Engineer: The target is the ribonuclease P protein component from Bacillota: MKKEYRVKKSQEFAEIMNYKKFYTCPSFAIYVKPRKEDHARVGISVGKKMGKAVVRNKIKRQVRMMVQDIYSFEEKFDTIILVRVKYHEENYINNKKLLERLVKKVKI

The starting nanobody, numbered sequentially along its chain, is: EVQLVESGGGLVQPGRSLTLSCAASGFTSSLPFVGWYRQAPGKQRELVAAIFNDLIYYADSVKGRFTISRDNAKNSIYLQMNSLRPEDTALYYCAALDVETPKEYWGQGTQVTVSS

Predicted structure:
Amino acid sequence: MKKEYRVKKSQEFAEIMNYKKFYTCPSFAIYVKPRKEDHARVGISVGKKMGKAVVRNKIKRQVRMMVQDIYSFEEKFDTIILVRVKYHEENYINNKKLLERLVKKVKI
Amino acid sequence: EVQLVESGGGLVQPGRSLTLSCAASGFTSSLPFVGWYRQAPGKQRELVAAIFNDLIYYADSVKGRFTISRDNAKNSIYLQMNSLRPEDTALYYCAALDVETPKEYWGQGTQVTVSS
Repeated sequence: MKKEYRVKKSQEFAEIMNYKKFYTCPSFAIYVKPRKEDHARVGISVGKKMGKAVVRNKIKRQVRMMVQDIYSFEEKFDTIILVRVKYHEENYINNKKLLERLVKKVKI
Repeated sequence: EVQLVESGGGLVQPGRSLTLSCAASGFTSSLPFVGWYRQAPGKQRELVAAIFNDLIYYADSVKGRFTISRDNAKNSIYLQMNSLRPEDTALYYCAALDVETPKEYWGQGTQVTVSS
């Protein structure tokens, strides 16, 4: 995922989260806010309860690949993706389907 | 029943320190967002500090003076407030987001007054 499409700063995570518009499914929660730039940006957060650093980094890479397939980055909202514990109970293909359905529910 | 209870507020002199505590009970799921808000008389409630999974946020007005932490074993969230100023006077609220319900939960607040 290109650097320009990432949300990385904690202040921006807090701003999107504090907009308090969110959607959930078993493996993910997403928080959305009207986009700040002329393109969509996506941030990914994997909590320490998901595993050790190696496991968390693997999950982040997998979710980045899902985002690349799901987002055109023309969406009118910025997104924070939280990975939930149930992620471990699904394979990559099913998790990607769950994320895609969740993103499609977003109303501006 | 989900409950957040703040404690540790009080009257302190400028330049002093105070630690706020928030006890969380009744949660059956993860709390990916926990935070401290404050509301001064006549102002809107503002986010002061938050923990979002592995990221920590501070408002610009408190950076370098306040430290948020959590103890997952005790389901407690703390706000260490150093170098307090009269402008920090407010009712301080603990808040959490439960992604399973989904719902925001708020405490009743604890008053912090910074005055000479």

Analyst: Every structure and binding change here is computed from a model of the interface rather than measured.

Engineer: What does F33L in the binder's CDR1 do?

Analyst: It ranks worse. F33 rests against the target's helical M17, and leucine may cover that methionine less well, though the mutant has no reliable structure to confirm it.

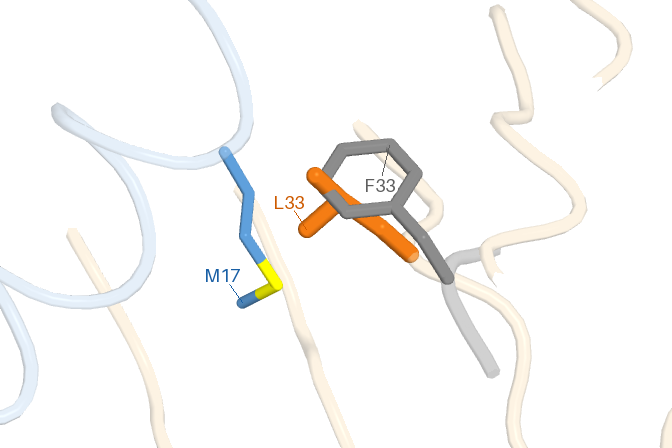
F33L beside target M17, with the old side chain gray, the new one orange and target residues blue. The close-ups each come from a single predicted structure, whose polar contacts are dashed; the text goes by what most predictions agree on, which may be fewer bonds.

Engineer: How about S30G in CDR1 with L97R in CDR3?

Analyst: Predicted affinity decreases. Originally S30 touches target K49 and L97 meets target Y31. The replacements cannot be placed confidently, and neither can be blamed alone.

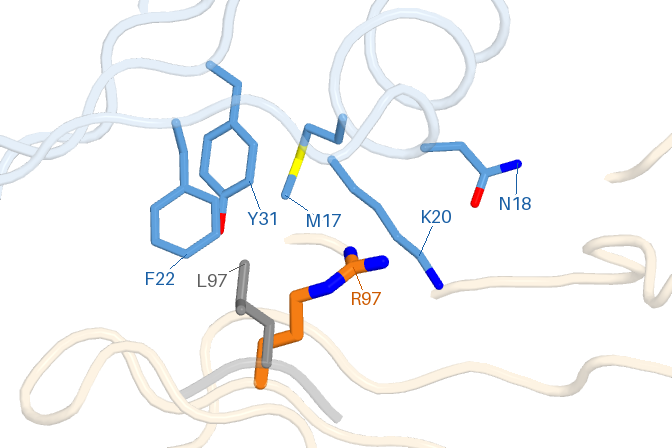
L97R near target M17, K20 and Y31.

Engineer: And N53D and Y57V in CDR2, plus E100D in CDR3?

Analyst: That mutant comes out behind in the prediction. N53 hydrogen-bonds to target S45, Y57 covers target S10, Q11 and A14, and E100 forms a salt bridge with target R84. Shorter side chains at 57 and 100 might lose reach, but their new contacts are uncertain.

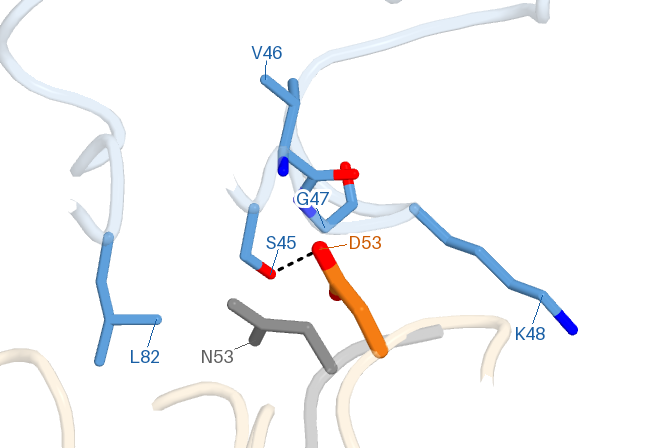
N53D near target S45, V46 and G47.

Engineer: What about F52Y with Y57Q, both in CDR2?

Analyst: The pair is predicted to bind worse. F52 lies against target F13 and M17, where a hydroxyl may be unwelcome, while Y57Q removes a ring from the same helix face. Without a dependable pose, both explanations are tentative.

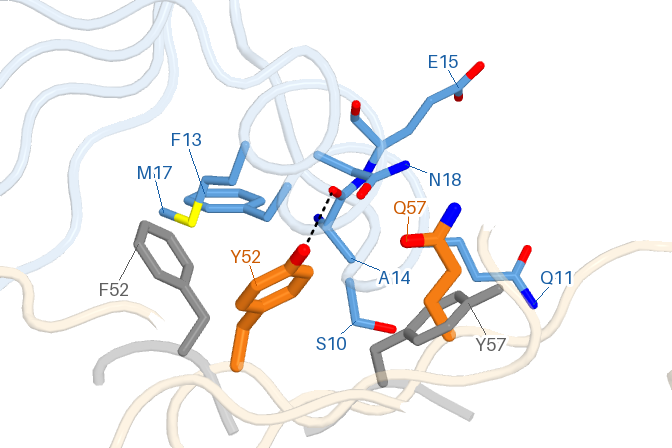
F52Y and Y57Q near target S10, F13, A14 and M17.

Engineer: Suppose CDR3 takes V99T, E100I and P102L.

Analyst: It ranks worse. V99 contacts target L82 and R84, and P102 contacts target F22. Threonine adds polarity and isoleucine cannot keep E100's salt bridge, but the mutant's placement is too uncertain to identify a cause.

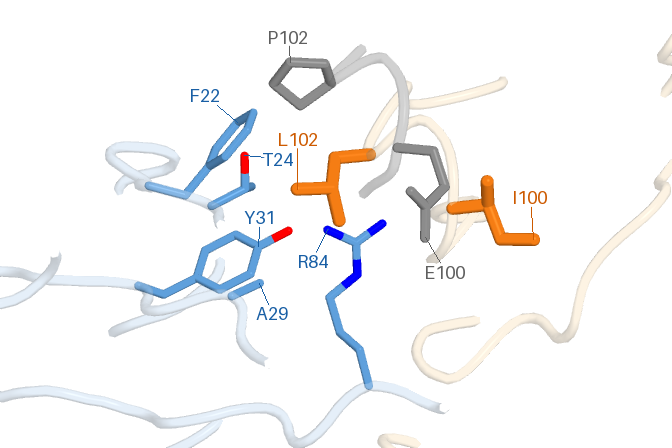
P102L and E100I near target F22 and R84.

Engineer: What happens with I56T in CDR2 and P102I?

Analyst: Predicted affinity is about unchanged, so the starting design remains the current lead. Position 56 hydrogen-bonds to target S10 through its backbone, which threonine preserves. I102 reaches target T24 and A29 as well as F22, and binder D54 pairs with target K48, yet these additions bring no net gain.

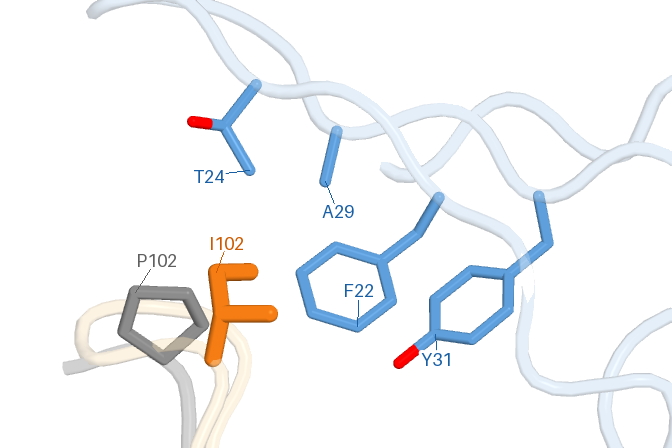
P102I near target F22, T24 and A29, with the old binder laid onto the new pose.

Engineer: And E104R in CDR3?

Analyst: It is expected to reduce affinity. E104 forms a salt bridge with target K20. No trustworthy pose emerges, but reversing the charge plausibly turns attraction into repulsion.

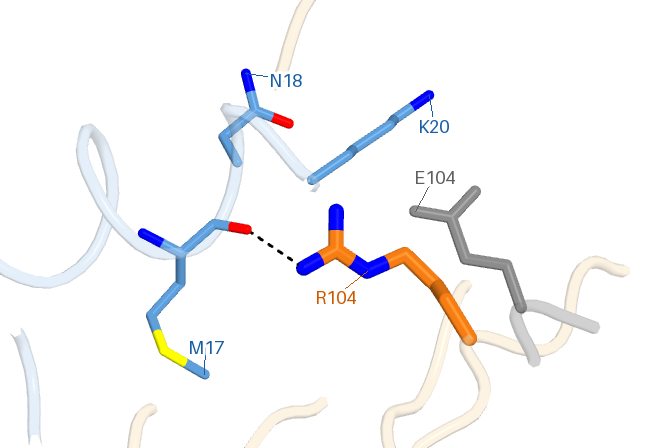
E104R near target M17, N18 and K20.

Engineer: How does N53D fare alongside L55M in CDR2?

Analyst: It ranks about level, and neither edit is kept. D53 retains the hydrogen bond to target S45, and M55 covers target S10 and F13 as leucine does. Binder F52 gains target S10, and binder D54 pairs with target K48. Aspartate therefore seems tolerable at 53, at least in this company.

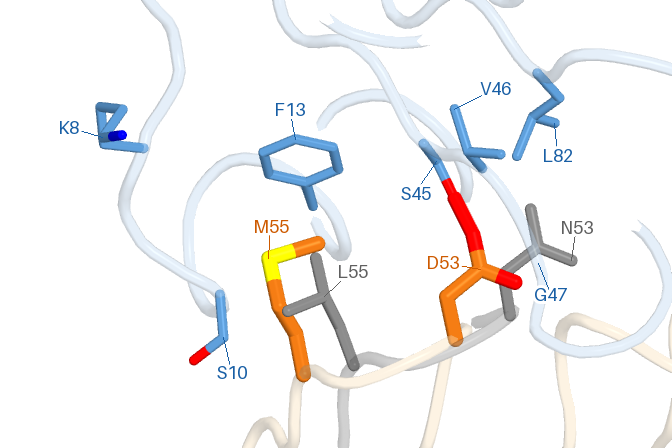
N53D and L55M near target S10, F13, S45 and G47.

Engineer: What about S29D and P32F in CDR1?

Analyst: This mutant is predicted to bind better and becomes the current lead. Direct contacts hardly explain it: neither original residue touches the target steadily, nor does F32, and D29 only grazes target K49. Elsewhere, binder F33, L47 and V99 gain target A14, N18 and M17 respectively, while E100 loses its salt bridge to target R84. The interface may be settling differently.

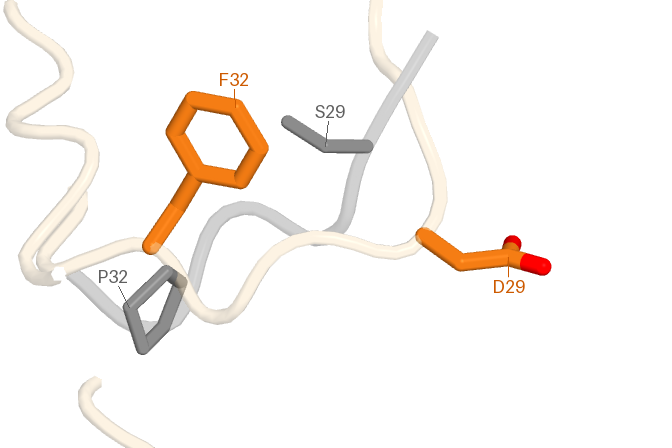
S29D and P32F, with the old binder laid onto the new pose and no target residue close enough to draw.

Engineer: From there, what do F33W and E100T do?

Analyst: Predicted affinity decreases. W33 keeps target M17 but loses A14. T100 only brushes target R84, giving up a backbone hydrogen bond there and a salt bridge to target K49. Binder V99 also loses contacts, despite gains at binder 52, 53 and 97. Either edit could be responsible.

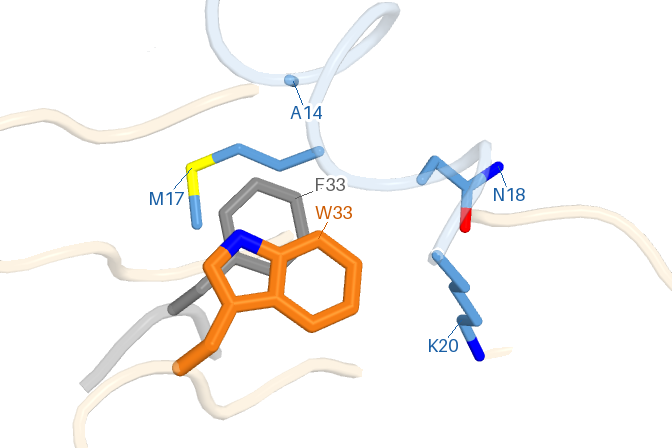
F33W near target A14 and M17.

Engineer: And F52I alone?

Analyst: It ranks better and joins the current lead. Here F52 contacts target M17, S45 and L82, whereas I52 sits on the target helix at F13 and A14. Binder F32 takes over target S45 and L82, and N53 gains a hydrogen bond to the target's V46 backbone. The recent gains at binder 33, 47 and 99 disappear, but the smaller side chain seems to make room for F32's ring.

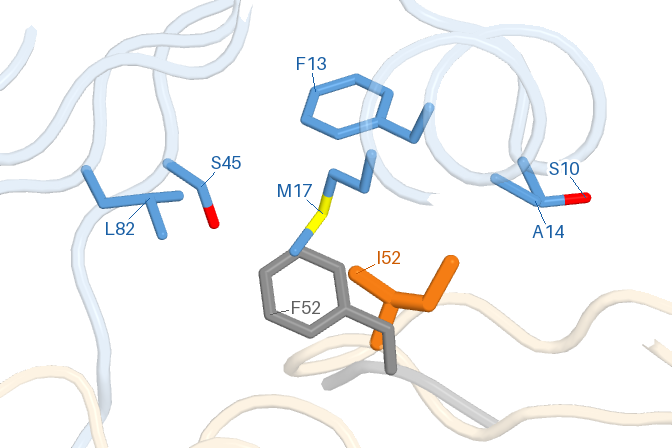
F52I near target F13, A14, S45 and L82.

Engineer: What does N53R do?

Analyst: It is predicted to bind far worse. Arginine still hydrogen-bonds to target S45 and lies against target V46 and G47, but the bond to V46's backbone is gone. This site probably suits a short polar group better than a long, positive one.

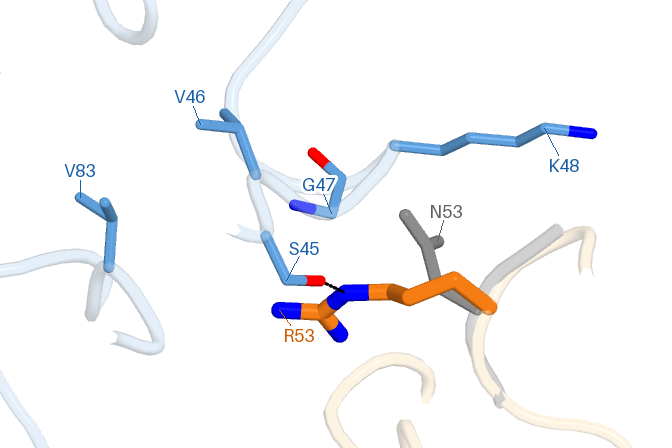
N53R near target S45, V46 and G47.

Engineer: How about P102M?

Analyst: Predicted affinity increases, and the edit is carried forward. In the current lead, proline only skims target T24 and R84. Methionine extends across target F22, A29 and Y31, suggesting that a flexible hydrophobic chain fits this strand surface. Binder E104 loses its packing against target K20.

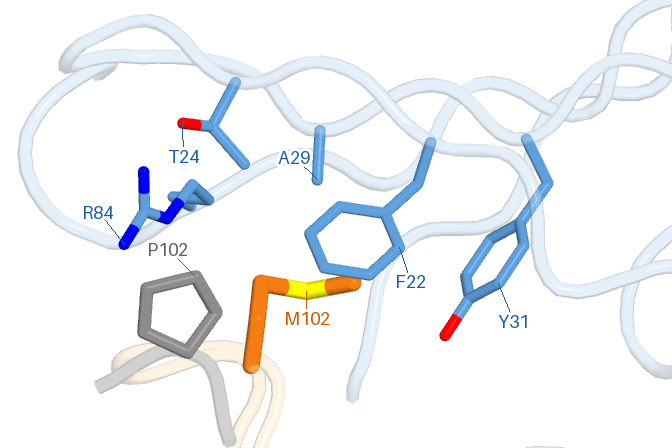
P102M near target F22, A29 and Y31.

Engineer: And E100W?

Analyst: It comes out far behind in the prediction. Tryptophan keeps the backbone hydrogen bond to target R84 and contact with target V85, but loses packing on R84 and the hydrogen bond to V85's backbone. Binder M102 adds target T24, but the bulky ring appears a poor substitute for glutamate's hydrogen-bond acceptors.

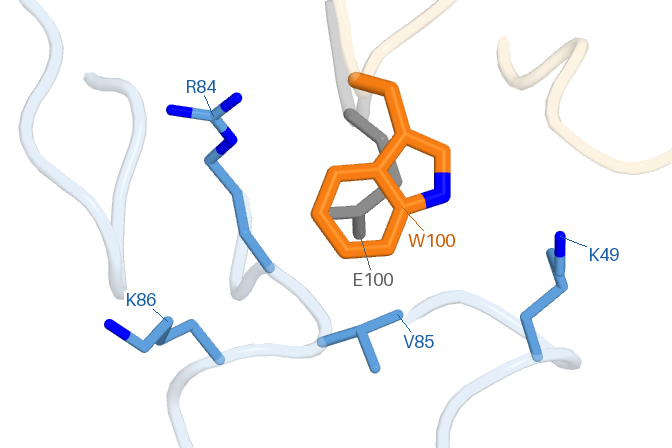
E100W near target K49, R84 and V85.

Engineer: What happens with M102G?

Analyst: It ranks far worse. Glycine leaves just a faint contact with target F22 and none with A29 or Y31. That supports a role for side-chain packing, though added loop flexibility may also cost something.

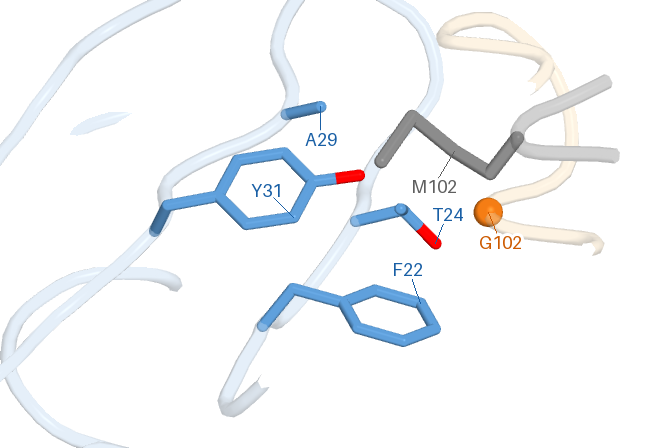
M102G near target F22, A29 and Y31.

Engineer: What about L55M, L97R and V99I together?

Analyst: They are expected to enhance affinity, making this the current lead. M55 adds target K9 to S10 and F13, and I99 adds packing against target R84. R97 trades leucine's packing on target Y31 for hydrogen bonds to Y31 and the target's M17 backbone, although it lies against the like-charged target K20.

Binder D54 gains a salt bridge with target K60, and F32 shifts from target S45 to Y31. N53 gains target G47 but loses its bond to V46, and E100 loses packing on target R84. No single edit can take the credit, but L97R's earlier showing with S30G evidently does not rule it out.

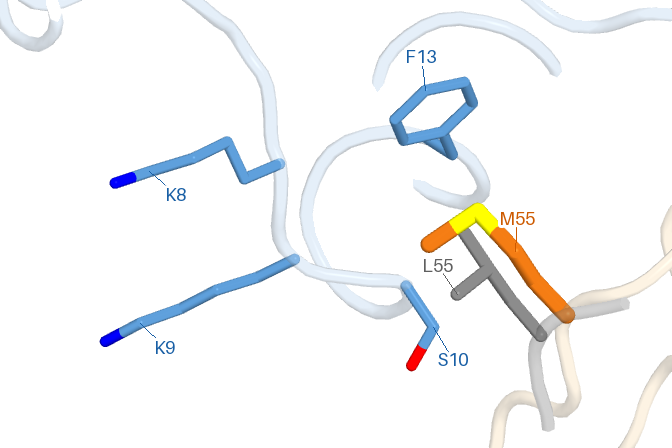
L55M near target K9, S10 and F13.

Engineer: Which design is best overall?

Analyst: The one carrying S29D, P32F, F52I, L55M, L97R, V99I and P102M. It ranks far better than the start and has a confidently predicted interface: EVQLVESGGGLVQPGRSLTLSCAASGFTDSLFFVGWYRQAPGKQRELVAAIINDMIYYADSVKGRFTISRDNAKNSIYLQMNSLRPEDTALYYCAARDIETMKEYWGQGTQVTVSS

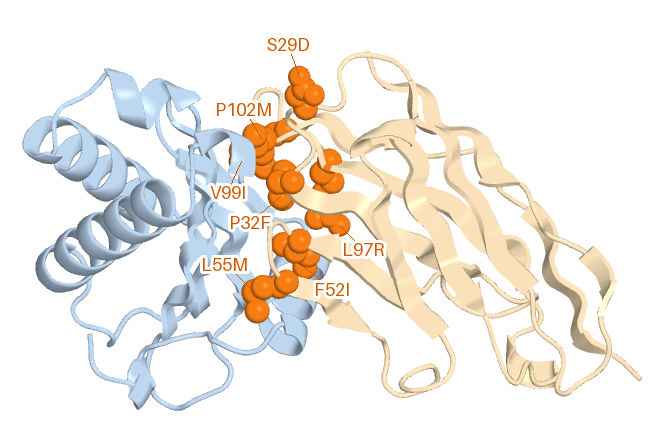
The final complex, with the target pale blue, the binder pale orange and side chains that differ from the start as orange spheres.

Engineer: What does this target want from a binder?

Analyst: The predictions favor hydrophobic cover on two target surfaces. The helix from S10 to M17 takes binder I52, M55 and Y57, with isoleucine preferred over phenylalanine at 52 when F32 is present. The target strands bearing F22, A29, Y31 and L82 take an aromatic ring at binder 32, a branched aliphatic chain at 99 and methionine at 102.

They also favor specific polar partners: a short side chain at binder 53 for target S45, glutamate at 100 for the target's R84 and V85 loop, and glutamate at 104 for target K20. Binder Y37, D54 and R97 add polar contacts whose separate worth is untested.

The predictions disfavor arginine at binder 53 or 104, tryptophan at 100, glycine at 102 and, in the starting design, leucine at 33. Replacing Y57 also looks risky, though that evidence comes only from combined edits.